Scientist: The target is a universal stress protein from Thalassoglobus: MVNLKRILFPTDFSECAEAAAVYASDLASRYDAELQVLHVIHDVSLDVPDFGMGLAFPGYLENLPQRRKEISSAVKQSLELLISQFPEGLKAVDSHMKFGNPISEILEFVETQDIDLIVMGTHGRTGFSHAILGSVAERVLRHAQCPVLTIRGDQTDGTTPDKNTDDVTSD

The starting design is a 77-residue minibinder: MSEEQYKELLKILFEANKDVDELVENNPKDKEEAQRLTAKLRRKLYEFADKYGSEEVDRSASGIIEYFRAYLFKRMQ

Where does it sit?

Colleague: Binder helices 1 and 3 meet a largely hydrophobic target stretch from F51 to Y60. Helix 3 also reaches target H39 and the E70–Q77 region, while helix 2 faces target D12, E18 and R125. All structures and binding outcomes here are computer predictions, not measurements.

Scientist: We begin with K31Q and R69F. Binder K31 hydrogen-bonds to target Q77, and R69 lies against target F13 and A74. Do these mutations cost us binding?

Colleague: Yes, the predicted loss is large. No reliable bound arrangement emerges, so contacts cannot show which is responsible.

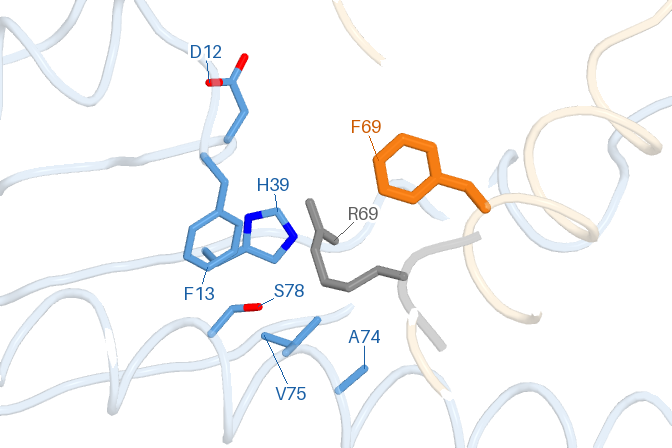
R69F overlaid on the earlier pose near target F13 and A74, with the old side chain gray, the new orange and target residues blue. Only one of the repeated predictions is pictured each time, with dashes for its possible hydrogen bonds; some don't hold up in repeat predictions, and the text doesn't count them.

Scientist: Binder F14 covers target L55 and A56, and F68 meets target F57. Is F14V with F68L worth synthesizing for tighter binding?

Colleague: No, it is predicted to bind far worse, with no convincing placement. Smaller side chains may leave that hydrophobic patch underfilled.

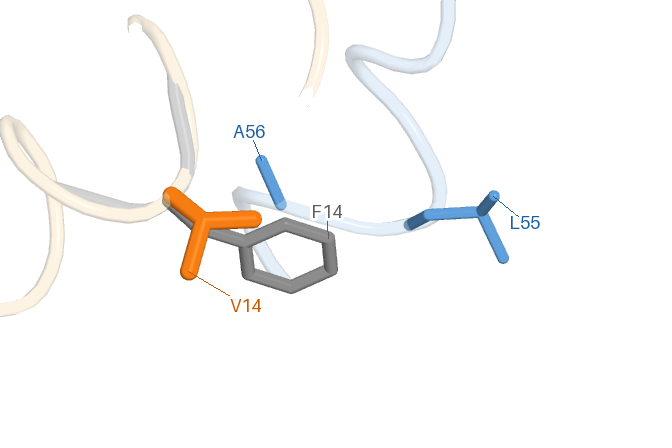
F14V overlaid on the earlier pose near target L55 and A56.

Scientist: Binder I64 touches target M53, while E66 hydrogen-bonds to target H39 and rests on I41 and I71. Is I64Y with E66K stronger or weaker?

Colleague: Much weaker in the prediction. The docking becomes uncertain; added bulk or the charge reversal could be responsible.

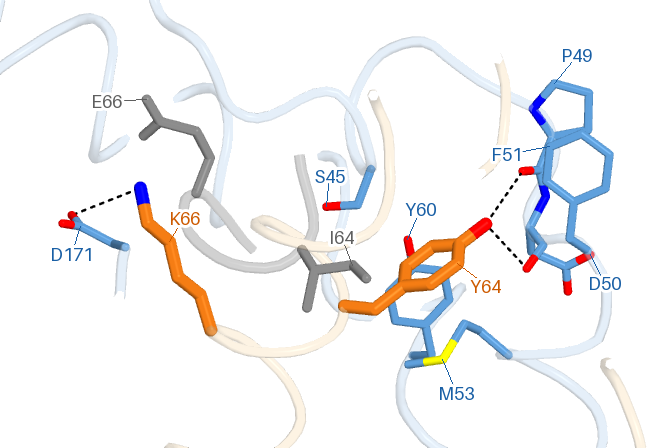
I64Y and E66K near target F51, M53 and Y60.

Scientist: Binder R43 grazes target T126, and R69 sits against target F13 and A74. Is R43S with R69Y deleterious?

Colleague: Yes, severely, by prediction, and no dependable complex forms. Both aromatics at binder position 69 accompany collapse, suggesting a poor fit, though neither comes alone.

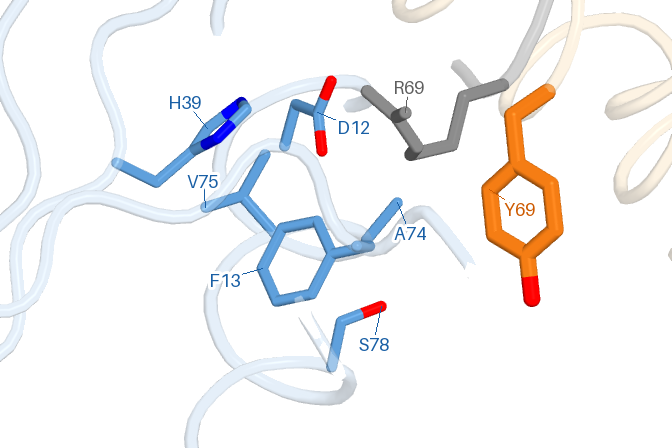
R69Y near target F13, H39 and A74.

Scientist: Binder M1 touches target F51, and A39 has no consistent partner. Would M1W with A39M make binding worse or better?

Colleague: Better, as modelled, so this becomes the incumbent, our best so far. W1 still meets target F51, M39 reaches target E15 and E18, and binder Q35 gains a hydrogen bond to target F13's backbone. Methionine plausibly fills space that alanine cannot.

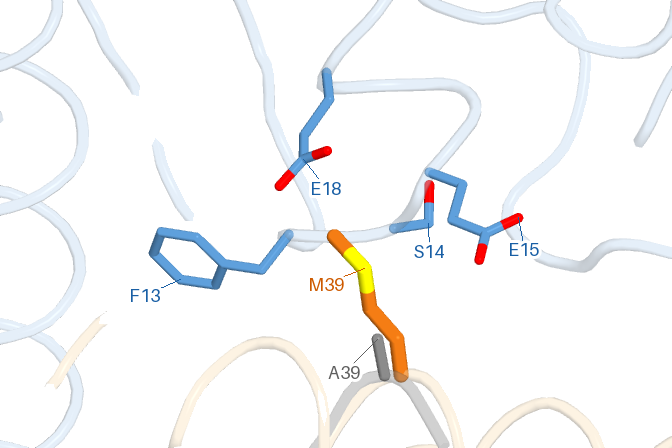
A39M near target E15 and E18.

Scientist: Next are E32Q, Q35M and T38S. Binder E32 brushes target L81 and Q85, Q35 has that backbone bond, and T38 makes no lasting contact. Is there a cost?

Colleague: No, predicted binding improves, and all three carry forward. M35 nestles against target F13 and S78, while Q32 and S38 contribute little contact. Hydrophobic packing may outweigh the lost bond, but this step cannot separate the mutations.

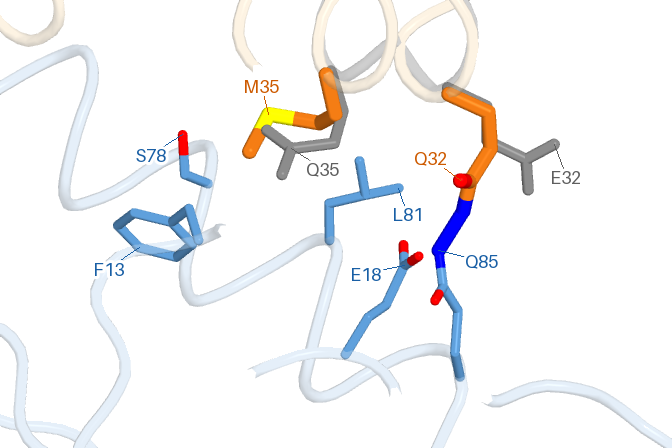
Q35M and E32Q near target F13, S78, L81 and Q85.

Scientist: Binder loop residues S2 and S54 have no regular target partners. Is S2T with S54L worth making?

Colleague: Probably not; predicted binding is about unchanged, and the incumbent stays. Neither replacement engages the target, and binder Y6 slips off target F51 without evident penalty.

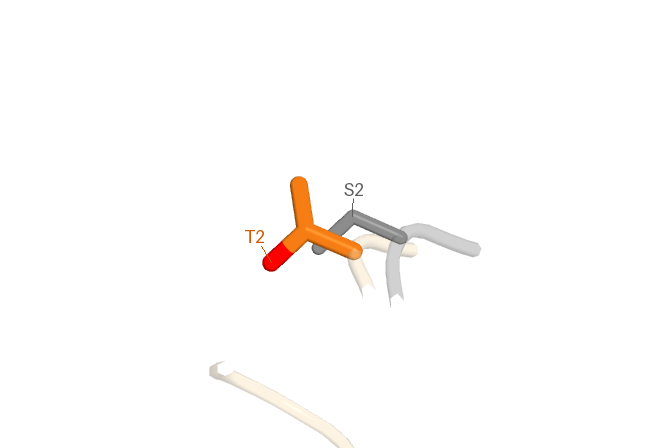
S2T, with no target residue close enough to draw.

Scientist: Binder D58 forms a salt bridge with target R125, and F73 lies on target A74 and Q77. Is D58H with F73M stronger or weaker?

Colleague: Far weaker, computationally, so neither is kept. With no trustworthy pose, losing either the bridge or the ring's flat surface could explain it.

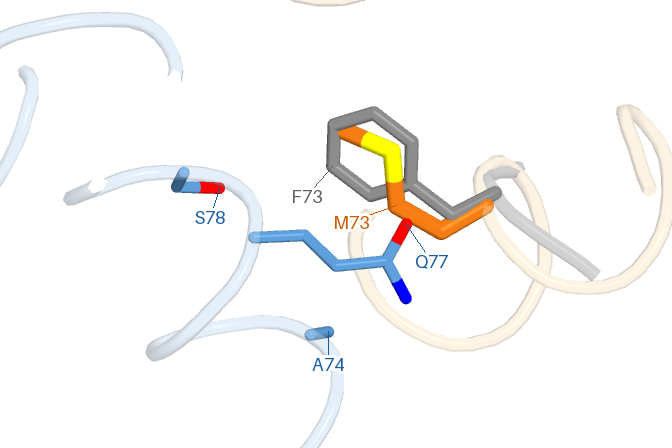
F73M near target A74, Q77 and S78.

Scientist: Binder N17 hydrogen-bonds to target A56's backbone and touches F57; D58 pairs with target R125. Is N17S with D58R deleterious?

Colleague: No, it is predicted to be neutral, and we keep the incumbent. Serine preserves both contacts, while R58 puts like charge beside target R125. The bridge therefore seems dispensable, shifting suspicion for the previous step toward F73M.

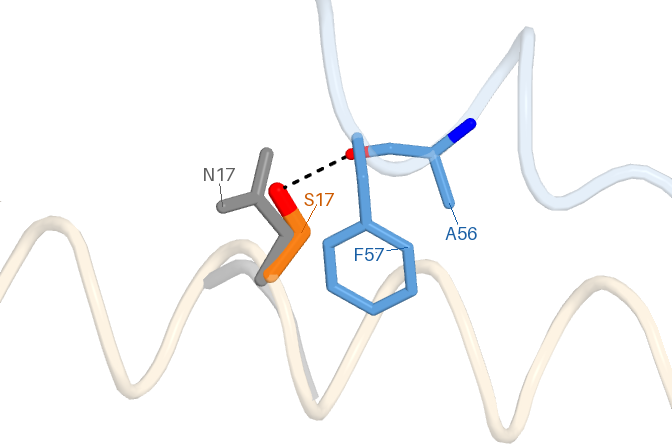
N17S near target A56 and F57.

Scientist: Binder Y6 rests on target F51. Binder R42 bridges to target D12, hydrogen-bonds to the D12 and G124 backbones, and touches S14. Would Y6K with R42K be worse or better?

Colleague: Worse, the prediction says. K6 disengages, and K42 keeps only the salt bridge. Lysine probably cannot replace arginine's branched hydrogen-bonding group, though losing the ring may also matter.

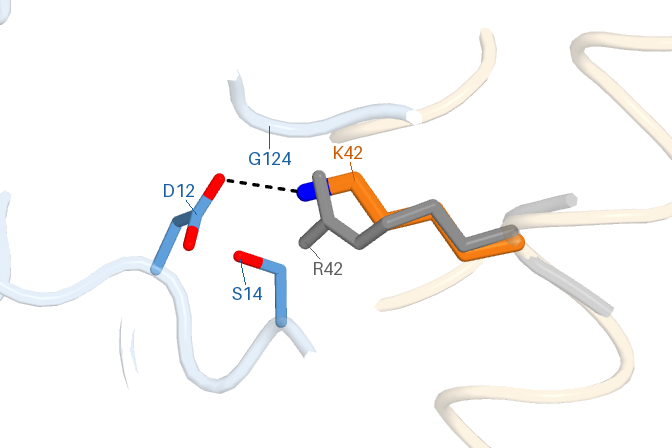
R42K near target D12, S14 and G124.

Scientist: Consider D58Y with Y67I. Binder D58 pairs with target R125; Y67 contacts target M53, F57, Y60 and R67 and hydrogen-bonds to Y60's backbone. Do we lose anything?

Colleague: Predicted binding holds, without displacing the incumbent. Y58 lies against target R125, and I67 retains target M53 and Y60. Binder A70 and Y71 also reach target Y60, perhaps compensating for lost contacts.

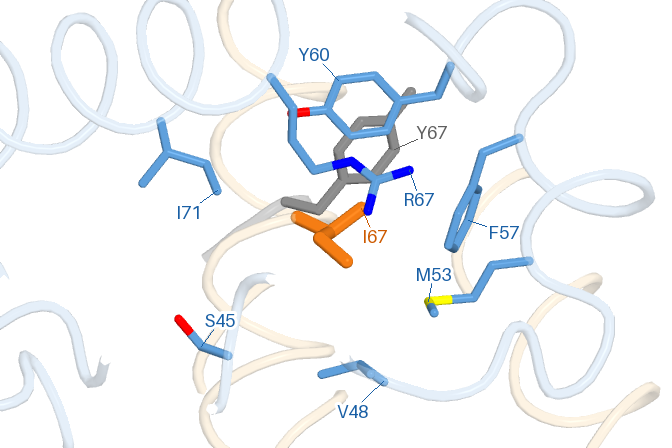
Y67I near target M53, F57, Y60 and R67.

Scientist: Binder Y6 meets target F51, and K74 forms a salt bridge with target E70. Is Y6E with K74Y worth synthesizing?

Colleague: No, expect far worse binding. E6 makes no stable contact, Y74 only skims target E70, and binder Y67 loses its backbone bond. Removing the charge pair and placing an acid near a hydrophobic patch could both hurt.

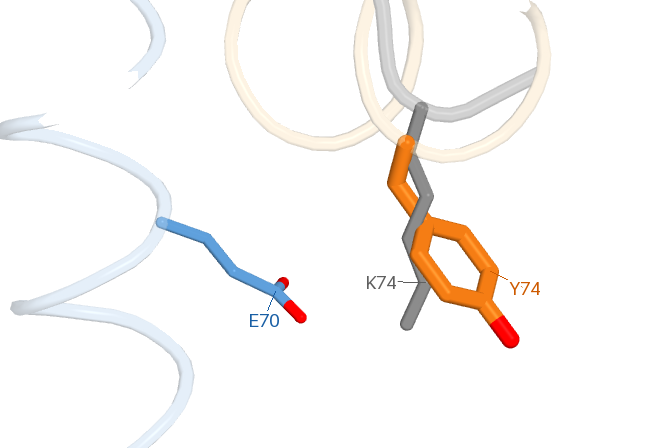
K74Y near target E70.

Scientist: Binder M39 lies along target S14, E15 and E18; E66 contacts target H39, I41 and I71. Is M39R with E66D stronger or weaker than the incumbent?

Colleague: Weaker, as computed, although R39 gains a salt bridge to target E18. D66 keeps the hydrogen bond to target H39 but loses both isoleucines, so it may be too short.

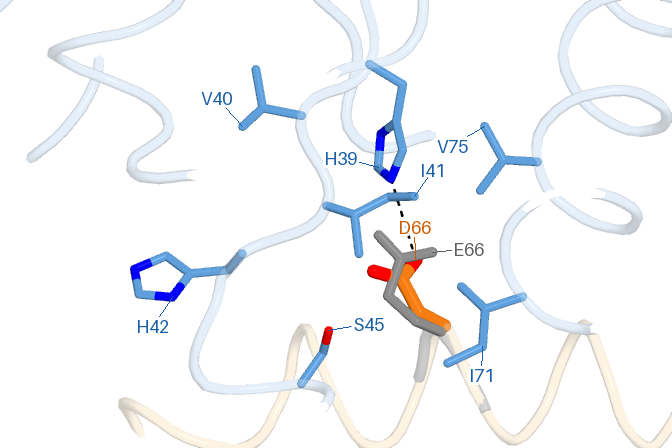
E66D near target H39, I41 and I71.

Scientist: Now Y46E, E66H and Y67I. Binder Y46 leans on target R125, E66 on target H39 and the isoleucines, and Y67 on the target's M53–Y60 patch. Are they deleterious?

Colleague: Yes, the predicted drop is large. H66 preserves its contacts and I67 still packs, but E46 shifts to target T126. Binder D50 loses its bridge to target R125, and R42 its bond to target G124. I suspect Y46E, though it is not isolated.

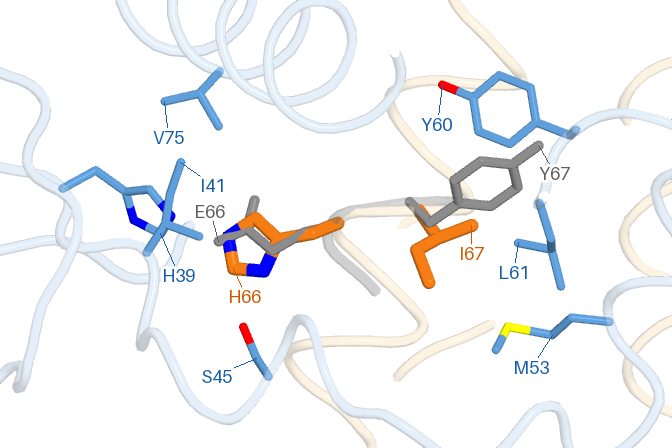
Y67I and E66H near target H39, I41, M53 and Y60.

Scientist: Binder L13 touches target M53 and F57, and R69 touches target F13. Would L13F with R69I be worse or better?

Colleague: Far worse, by prediction. The new phenylalanine adds target F51, but I69 leaves target F13, and binder Y6, R42 and E66 each shed contact. Position 69 may need arginine's flexible reach, or the added ring may crowd the interface.

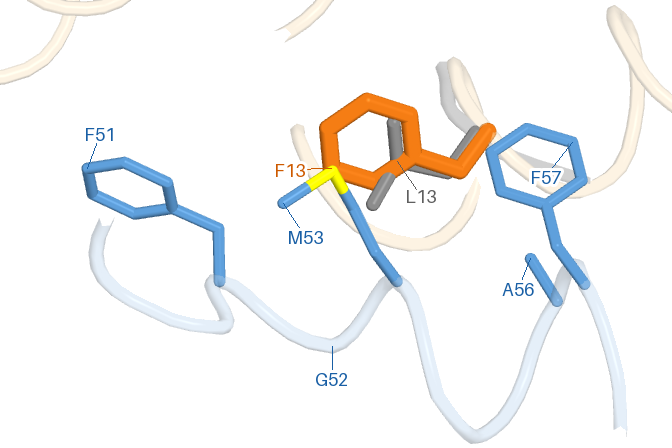
L13F near target F51, M53 and F57.

Scientist: Take W1M with Y67I. Binder W1 sits on target F51, and Y67 on target M53, F57, Y60 and R67. Does this cost binding?

Colleague: No, predicted binding increases, making this the incumbent. M1 retains target F51, and I67 keeps just target M53 and Y60. A compact side chain may fit better, but the contacts do not explain the gain.

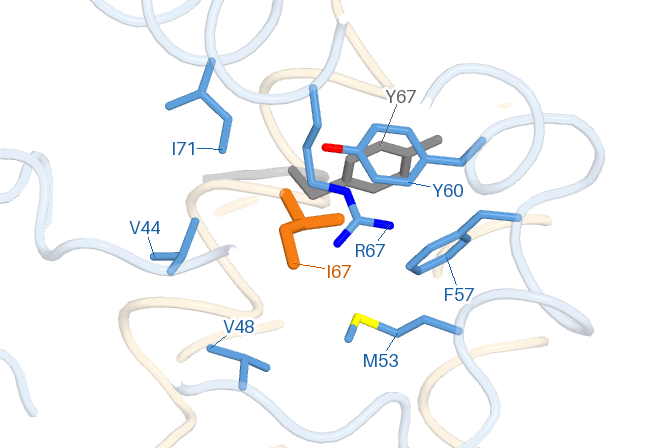
Y67I near target M53, F57 and Y60.

Scientist: Which design is best overall?

Colleague: That one, predicted to bind far better than the start, with a confidently modelled interface. It carries E32Q, Q35M, T38S, A39M and Y67I: MSEEQYKELLKILFEANKDVDELVENNPKDKQEAMRLSMKLRRKLYEFADKYGSEEVDRSASGIIEIFRAYLFKRMQ

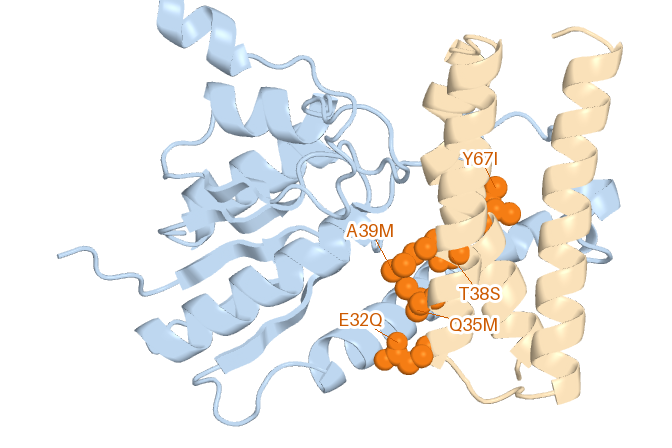
The final complex, target pale blue and binder pale orange, with side chains that differ from the start as orange spheres.

Scientist: What does this target want from a binder?

Colleague: The predictions favor hydrophobic cover over target F51–Y60, from binder Y6, L13, F14, I64, I67 and F68, plus F73 against target A74. They favor methionines at binder positions 35 and 39, near target F13 and E18. Among the binder's polar contacts, they favor R42 at target D12, E66 at target H39 and K74 at target E70, with Y46 and R69 retained.

Binder positions 2, 54 and 58 look fairly tolerant. The predictions discourage charge at binder position 6, smaller residues at 14 and 68, and aromatic or branched hydrophobics at 69. Since mutations always come in groups, each single-position preference remains an inference.